Antibody Fv variants against a streptococcal RelE/StbE toxin

The target was a RelE/StbE family addiction module toxin from Streptococcus.

Target sequence: MDYKVRFTEQARQDLDDIFIYYSTEFSENIAKKVITRLQQTSNLLMFSPEGGINFDHKIGYSLYQGNSLRMIVSKQYLLFYLIHEKEVHILRIINSRTDYLNQLDHLFQHIQD

Starting Fv, numbered sequentially along each chain: VH: QVQLQESGPGLVKPSETLSLTCTVSGFSVSSYWWHWVRQAPGKGLEWLGVISPSGITSYNTPFTSRLTISVDTSKNQFSLKLSSVTAADTAVYYCARDKQGILDHWGQGTLVTVSS VL: EIVLTQSPDFQSVTPKEKVTITCRASQSVFVDLHWYQQKPDQSPKLLIKHAEVLSSGIPSRFSGSGSGTDFTLTINSLEAEDAATYYCQQADPDTVTFGQGTKLEIK

The two are predicted to dock like this:
């Protein structure tokens, strides 16, 4: 049973920001490789989305609108997602090398589809 | 121009605590992650640990029980304490700036000798 | 723990020749492999970022390549000032390891 993986508008903006950062600081070739790796990681969710970390359980409360927020890791990047029916909605792609734990509520306050 | 400068005692007695400070100029210590790396005489580079501006740390496994890294934003500094030192802890100690897992700026290093 | 193994440990080289240094990771580090140069009695200096990107101010005779587990640092037309020890480094995600180093000496 395959799930359809969808990126919210905010998650697409997160990808664009990552691309711009790597292309500006390093090279377009490296930026493309980073984005490809993130997309390949997201494709794993087509098959086993329940295998990701239950993030709400890890932090002890529901972070996003009472939903069961899950997370999968690609190097320093955290892909946060929800499972809804036969779809996986990727909400945010966050660099773990930031102070994201102190900004959790803000990061998920208004997700744009 | 980012500058990092290690400071602290050059001689420490066995079993005591090695204490070093890295003073940062040119950038705020609050803007980056910061590493300590050491190099025993004639040996290679050995990573000790890293600290975020908010105080989140990650330490190399052999040092987890003895190592403390801290940050002082008011002085624009970060510090290392290594407890219960032995002669094996004799090394040049470097501080370094983290930029996405890359150590792009290094201090000049300070030699710490552990001897009676 | 990711182990980085460099080869060779030591090499005596002739000026103007091409030098190749390798770094092998015990597991994939993607493109997140960086190279440093350390001259005697100096601190390490960033040389190459993300396997292939030269750091600012680094001469074009230096180049890097690789992805996954196998990485190469190349010095085209070696100069006397390139006598140094070279280290590869990775972080995953915040745990850093270095290779054991490769010392280059000029004949």
């Amino acid at each position: 049973m395959d799930y359809k993986v969808r990126f919210t508008e905010q998650a697409r903006q997160d990808l664009d920001d990552i691309f711009i950062y790597y292309s500006t600081e390093f090279s377009e070739n490296i930026a493309k490789k980073v984005i490809t790796r993130l997309q390949q990681t997201s494709n794993l969710l087509m098959f086993s989305p329940e295998g990701g970390i239950n993030f709400d359980h890890k932090i002890g409360y529901s972070l996003y609108q009472g939903n069961s927020l899950r997370m999968i890791v690609s190097k320093q990047y955290l892909l946060f997602y929800l499972i809804h029916e036969k779809e996986v909605h990727i909400l945010r792609i966050i660099n773990s090398r930031t102070d994201y734990l102190n900004q959790l509520d803000h990061l998920f306050q208004h997700i744009q589809d | 121009q980012v500058q990092l400068q290690e400071s602290g005692p050059g001689l420490v007695k066995p079993s005591e605590t090695l204490s070093l400070t890295c003073t940062v100029s040119g950038f705020s210590v609050s803007s980056y992650w910061w590493h300590w790396v050491r190099q025993a005489p004639g040996k290679g580079l050995e990573w000790l640990g890293v600290i975020s501006p908010s105080g989140i740390t990650s330490y190399n496994t052999p040092f987890t029980s003895r190592l403390t890294i801290s940050v002082d934003t008011s002085k624009n500094q970060f510090s290392l304490k290594l407890s219960s030192v032995t002669a094996a802890d004799t090394a040049v100690y470097y501080c370094a700036r983290d930029k996405q897992g890359i150590l792009d700026h290094w201090g000049q290093g300070t030699l710490v000798t552990v001897s009676s | 723990e990711i182990v980085l193994t460099q080869s060779p440990d030591f090499q005596s080289v002739t000026p103007k020749e091409k030098v190749t240094i390798t770094c092998r990771a015990s597991q994939s580090v993607f493109v997140d492999l960086h190279w440093y140069q350390q001259k005697p009695d100096q601190s390490p200096k960033l040389l190459i970022k993300h396997a292939e990107v030269l750091s600012s101010g680094i001469p074009s005779r230096f180049s890097g390549s690789g992805s996954g587990t196998d990485f190469t640092l190349t010095i085209n037309s070696l100069e006397a000032e390139d006598a140094a020890t070279y280290y590869c480094q990775q972080a995953d995600p915040d745990t850093v390891t270095f290779g054991q180093g490769t010392k280059l000496e000029i004949k």

All structures and outcomes described here were computed, and none was measured in an experiment.

The first design combined heavy-chain K99M with light-chain H50Y. The lysine had formed a salt bridge with target E25, and the histidine had rested against target F26 and I30. The pair was predicted to stabilize the complex greatly, and this became the working design. M99 lay against target F26, while Y50 kept the histidine's partners and added packing and a hydrogen bond with target Y22. Fuller coverage of this largely nonpolar patch probably outweighed the lost salt bridge, though this comparison could not divide the credit between the swaps.

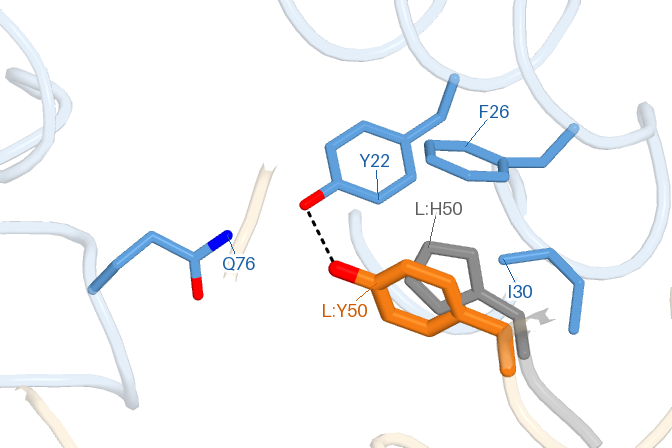
Light-chain H50Y is shown with target Y22, F26, I30 and Q76, with the old side chain gray, the new one orange and target residues blue. Only one of the repeated predictions is pictured each time, with dashes for its possible hydrogen bonds; the discussion ignores those that don't recur across predictions.

The second design carried light-chain K49L/E52L. Framework residue K49 had touched target F26, and E52, in CDR-L2, had hydrogen-bonded to target N29 and leaned on I30. With both swaps, the binder was expected to bind far less tightly, and neither was kept. The complex could not be modelled reliably. Removing two charges and a hydrogen bond may have been costly, but neither leucine could be blamed alone.

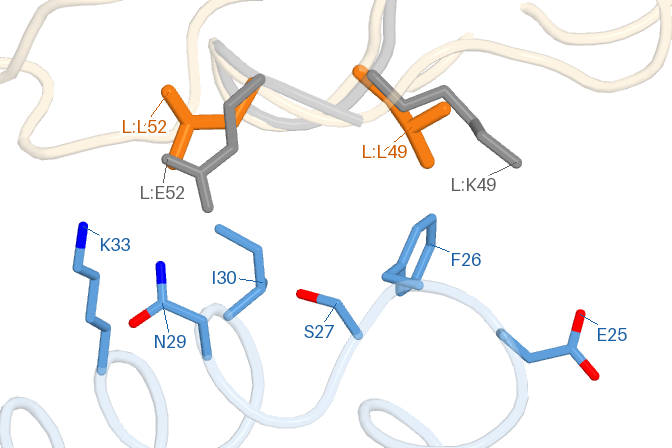
Light-chain K49L/E52L is overlaid on the earlier pose with target E25, F26, S27, N29, I30 and K33.

The third design made heavy-chain G101L in CDR-H3, where glycine had only grazed target R97. The swap left the predicted hold on the target tighter than the working design's, and it was carried forward. The leucine settled against target K75 and Q76, and heavy-chain W33 regained a hydrogen bond to the target R97 backbone that the first design had lost. The side chain probably filled space that glycine had left empty, meeting the carbon portions of those two polar residues.

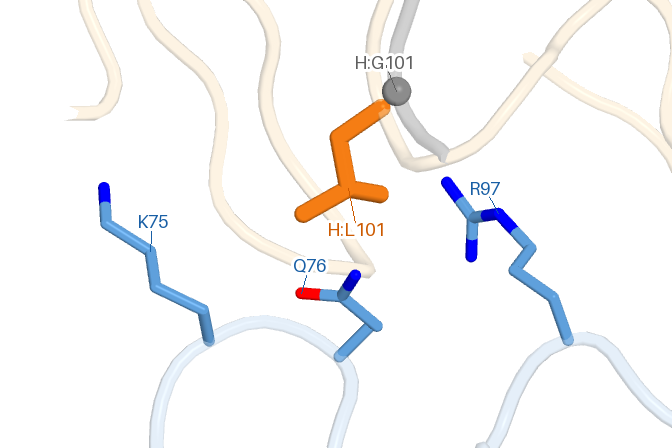
Heavy-chain G101L is shown with target K75, Q76 and R97.

The fourth design restored a starting residue through light-chain Y50H. The tyrosine had contacted target Y22, F26 and I30, with a hydrogen bond to Y22. The computed effect on binding was unfavorable, so tyrosine stayed. Histidine reached the same residues without the hydrogen bond. This suggested that Y50 had contributed to the first design's gain, through its larger ring, its hydroxyl or both.

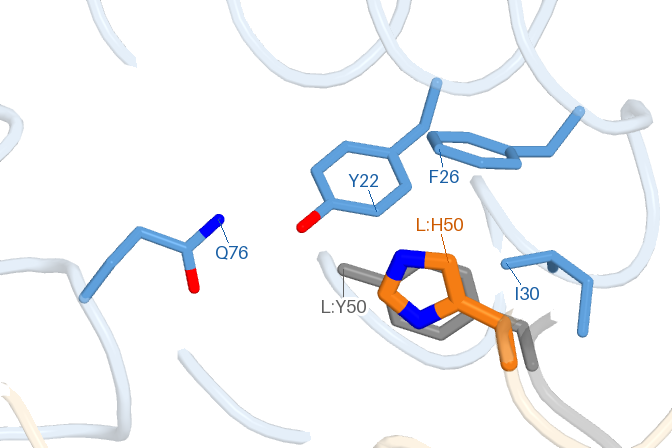
Light-chain Y50H is shown with target Y22, F26, I30 and Q76.

The fifth design introduced light-chain K49I, replacing the lysine that lay against target F26. The binder was predicted to be neither appreciably tighter nor looser, and the lysine was retained. Isoleucine touched target F26 and I30, while target Y22 exchanged its contacts with light-chain Y50 for similar ones with heavy-chain Q100. The gains and losses may have cancelled, and position 49 did not seem to need a charge.

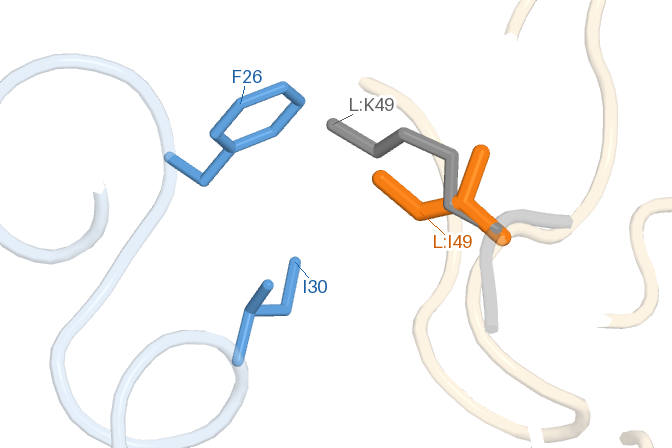
Light-chain K49I is shown with target F26 and I30, with the old binder overlaid on the new pose.

The sixth design carried light-chain F30Q in CDR-L1, where the ring had rested on target R37. The swap left the modelled stability of the complex essentially unchanged and was not adopted. Glutamine lay along the same arginine, so that contact apparently did not require an aromatic side chain.

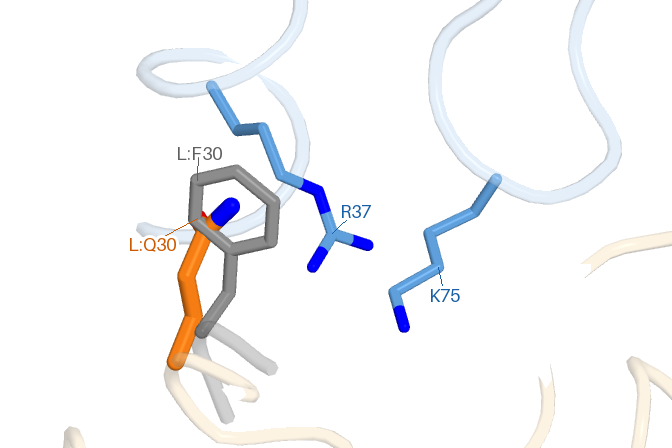
Light-chain F30Q is shown with target R37 and K75.

The seventh design paired heavy-chain W33P with light-chain Y50H. The CDR-H1 tryptophan had pressed against target R97 and hydrogen-bonded to its backbone, and the tyrosine had engaged target Y22, F26 and I30. With these swaps, the binder was expected to bind much less tightly, and both were dropped. No trustworthy structure emerged. Since Y50H alone had cost less, proline probably added to the damage by removing the indole ring or distorting the backbone.

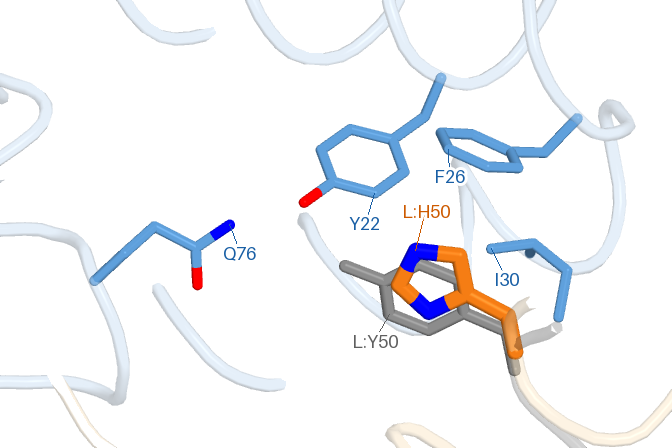
Light-chain Y50H appears beside target Y22, F26, I30 and Q76.

The eighth design made heavy-chain Q100T. This CDR-H3 glutamine had touched target Y21 and hydrogen-bonded to Q76 and N95. The swap left the predicted hold far looser, and the working design stood. Threonine still met target Y21 but made neither hydrogen bond, probably because its short, branched side chain lacked the reach of the glutamine amide.

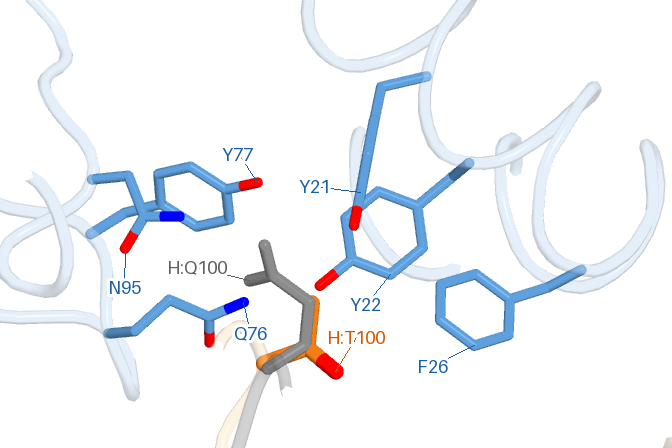
Heavy-chain Q100T is shown with target Y21, Y22, F26, Q76, Y77 and N95.

The ninth design joined heavy-chain I56L to light-chain D92H. The CDR-H2 isoleucine had scarcely reached target L101, whereas the CDR-L3 aspartate had formed a salt bridge with target K75. The computed effect on binding was strongly unfavorable, and the pair was set aside. Leucine remained at the margin, and histidine only brushed target K75. The lost bridge was the likelier cause, although the swaps were not separated. A new bridge from light-chain D94 to target R97 evidently did not compensate.

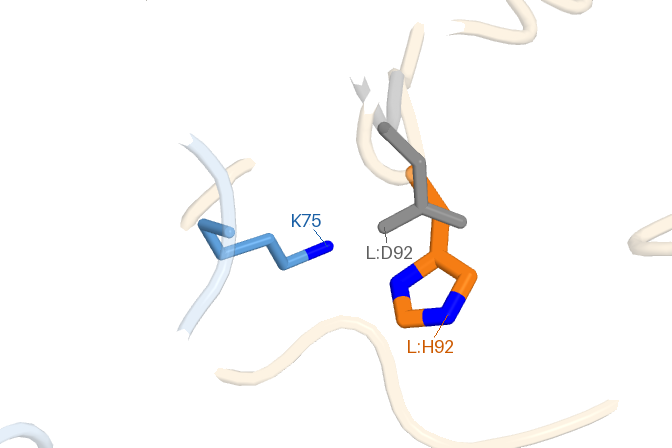
Light-chain D92H is shown with target K75.

The tenth design carried light-chain D32R in CDR-L1. The aspartate had made a salt bridge with target R37 and lain against K75. The swap was predicted to make a far looser binder and was rejected. The binder could not be placed with confidence, but an arginine near two positive target residues would plausibly have turned attraction into repulsion and crowding.

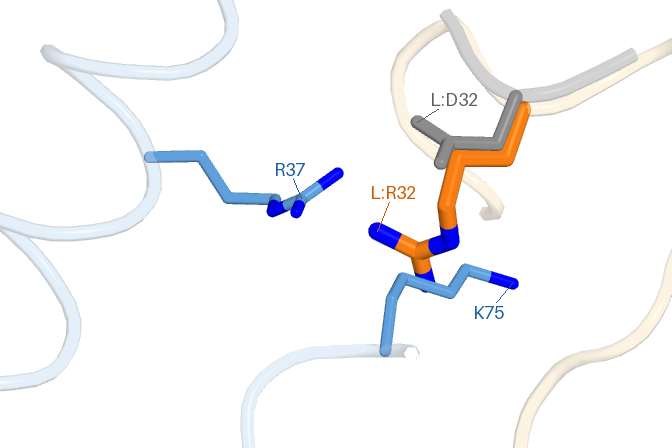
Light-chain D32R is overlaid on the earlier pose with target R37 and K75.

The eleventh design made light-chain E52D, shortening the glutamate that had hydrogen-bonded to target N29 and touched I30. The swap was predicted to stabilize the complex and entered the working design. Aspartate traded those contacts for a salt bridge with target K33. Elsewhere, heavy-chain Q100 gained a hydrogen bond to target Y22 and lost the one to N95, and heavy-chain W33 lost its bond to the target R97 backbone. The shorter acid may have placed its charge better for the lysine, though the wider rearrangement could also have contributed.

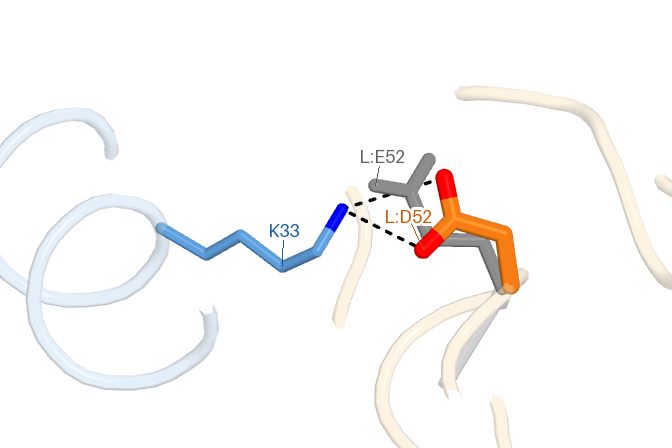
Light-chain E52D is shown with target K33, with the old binder overlaid on the new pose.

The twelfth design introduced heavy-chain M99H, where methionine had been lying against target E25 and F26. With histidine, the binder was expected to bind about as tightly, so methionine stayed. The ring kept both contacts and added a hydrogen bond to target E25. The packing that both residues supplied seemed to matter more than the extra polar contact.

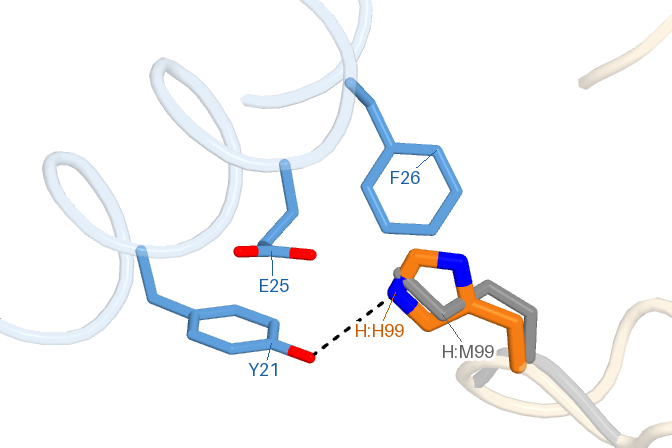
Heavy-chain M99H is shown with target Y21, E25 and F26.

The thirteenth design carried light-chain D52Y, replacing the aspartate paired with target K33. The swap left the predicted hold much looser and was discarded. The modelled arrangement was too uncertain to give contacts. Tyrosine added bulk and could not form a salt bridge, and together with the second design this suggested a preference for an acid at position 52.

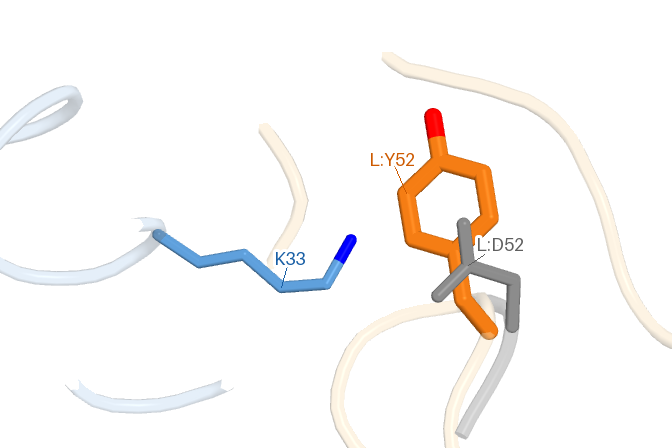
Light-chain D52Y is overlaid on the earlier pose with target K33.

The fourteenth design combined heavy-chain D98P with light-chain D92E. The two aspartates had formed salt bridges with target R97 and K75, respectively. The computed effect on binding was highly unfavorable, and both aspartates were kept. No dependable pose was found. Proline removed a charge and may have bent CDR-H3, while glutamate may have been too long for its site, but their shares of the loss were unknown.

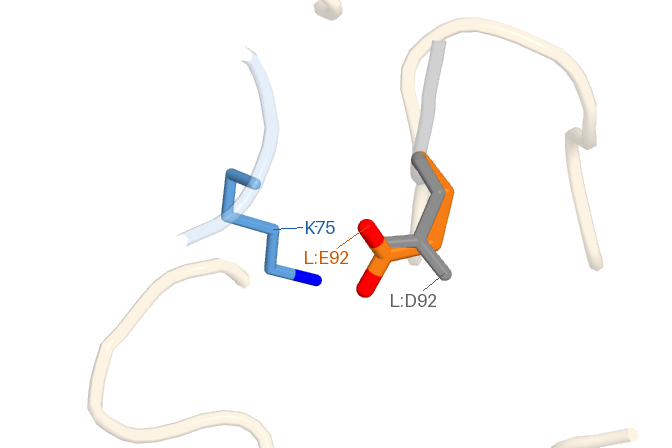
Light-chain D92E is overlaid on the earlier pose with target K75.

The fifteenth design made light-chain D92Y alone, again replacing the salt-bridge partner of target K75. It was predicted to be a much looser binder than the working design and went no further. Although its contacts could not be resolved, this single swap showed that position 92 mattered in itself, probably because a compact acid suited the lysine better than a large neutral ring.

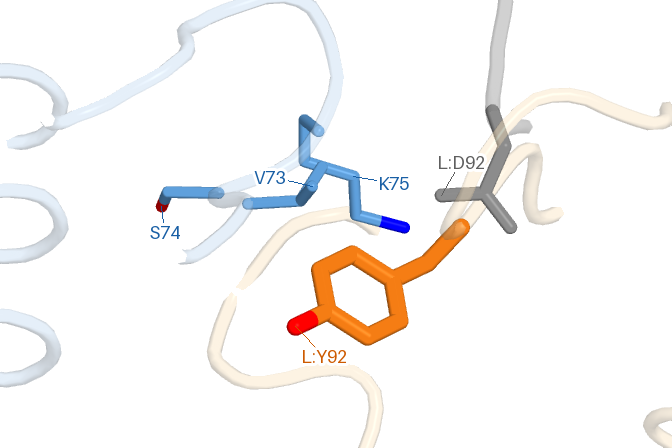
Light-chain D92Y is overlaid on the earlier pose with target V73, S74 and K75.

The sixteenth design paired heavy-chain M99W with light-chain D92E. The methionine had touched target E25 and F26, and the aspartate had bridged to target K75. The pair was predicted to destabilize the complex severely and was not retained. There was no credible structure to explain why. Tryptophan may have been too bulky, but both designs containing D92E had fared badly, so the longer acid was also suspect.

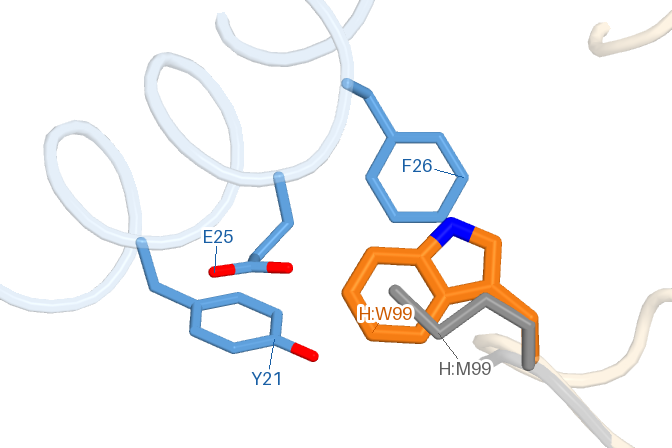
Heavy-chain M99W is overlaid on the earlier pose with target Y21, E25 and F26.

The best design overall was the eleventh, which carried heavy-chain K99M/G101L and light-chain H50Y/E52D. It was predicted to bind far better than the start, and its interface was modelled with confidence.

Final sequence: VH: QVQLQESGPGLVKPSETLSLTCTVSGFSVSSYWWHWVRQAPGKGLEWLGVISPSGITSYNTPFTSRLTISVDTSKNQFSLKLSSVTAADTAVYYCARDMQLILDHWGQGTLVTVSS VL: EIVLTQSPDFQSVTPKEKVTITCRASQSVFVDLHWYQQKPDQSPKLLIKYADVLSSGIPSRFSGSGSGTDFTLTINSLEAEDAATYYCQQADPDTVTFGQGTKLEIK

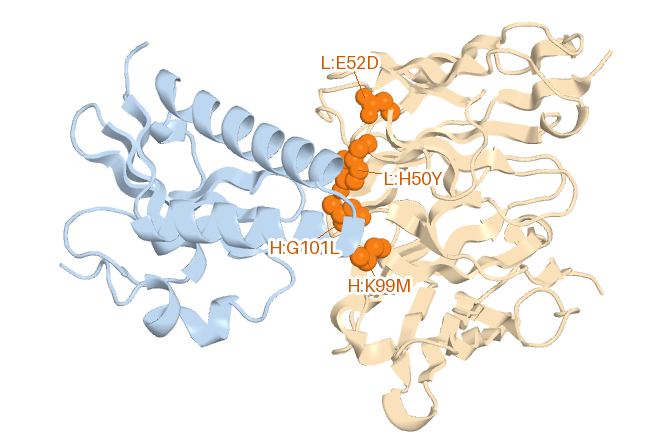
The whole final complex is shown with the target pale blue, the binder pale orange and the side chains that differ from the start as orange spheres.

Taken together, the predictions favored short acids facing the target's positive residues: light-chain D32 at R37, light-chain D52 at K33, light-chain D92 at K75 and heavy-chain D98 at R97. Single swaps supported the three light-chain positions. Heavy-chain D98 and W33, which both met target R97, were changed only alongside other swaps, so the case for them was less direct.

The predictions also favored a long polar side chain at heavy-chain 100, where glutamine ended up hydrogen-bonded to target Y21, Y22 and Q76, and leucine over glycine at heavy-chain 101, against target K75 and Q76. Tyrosine was preferred to histidine at light-chain 50, perhaps for its packing, since it finished against target I30, K33 and V34 without its earlier hydrogen bond. Methionine or histidine served at heavy-chain 99 beside target F26, and light-chain positions 30 and 49 tolerated glutamine and isoleucine, respectively. The computed results argued against reversing the interface acids or replacing them with rings, against shortening heavy-chain Q100 and, less certainly, against proline at heavy-chain 33 or 98, tryptophan at heavy-chain 99 and glutamate at light-chain 92.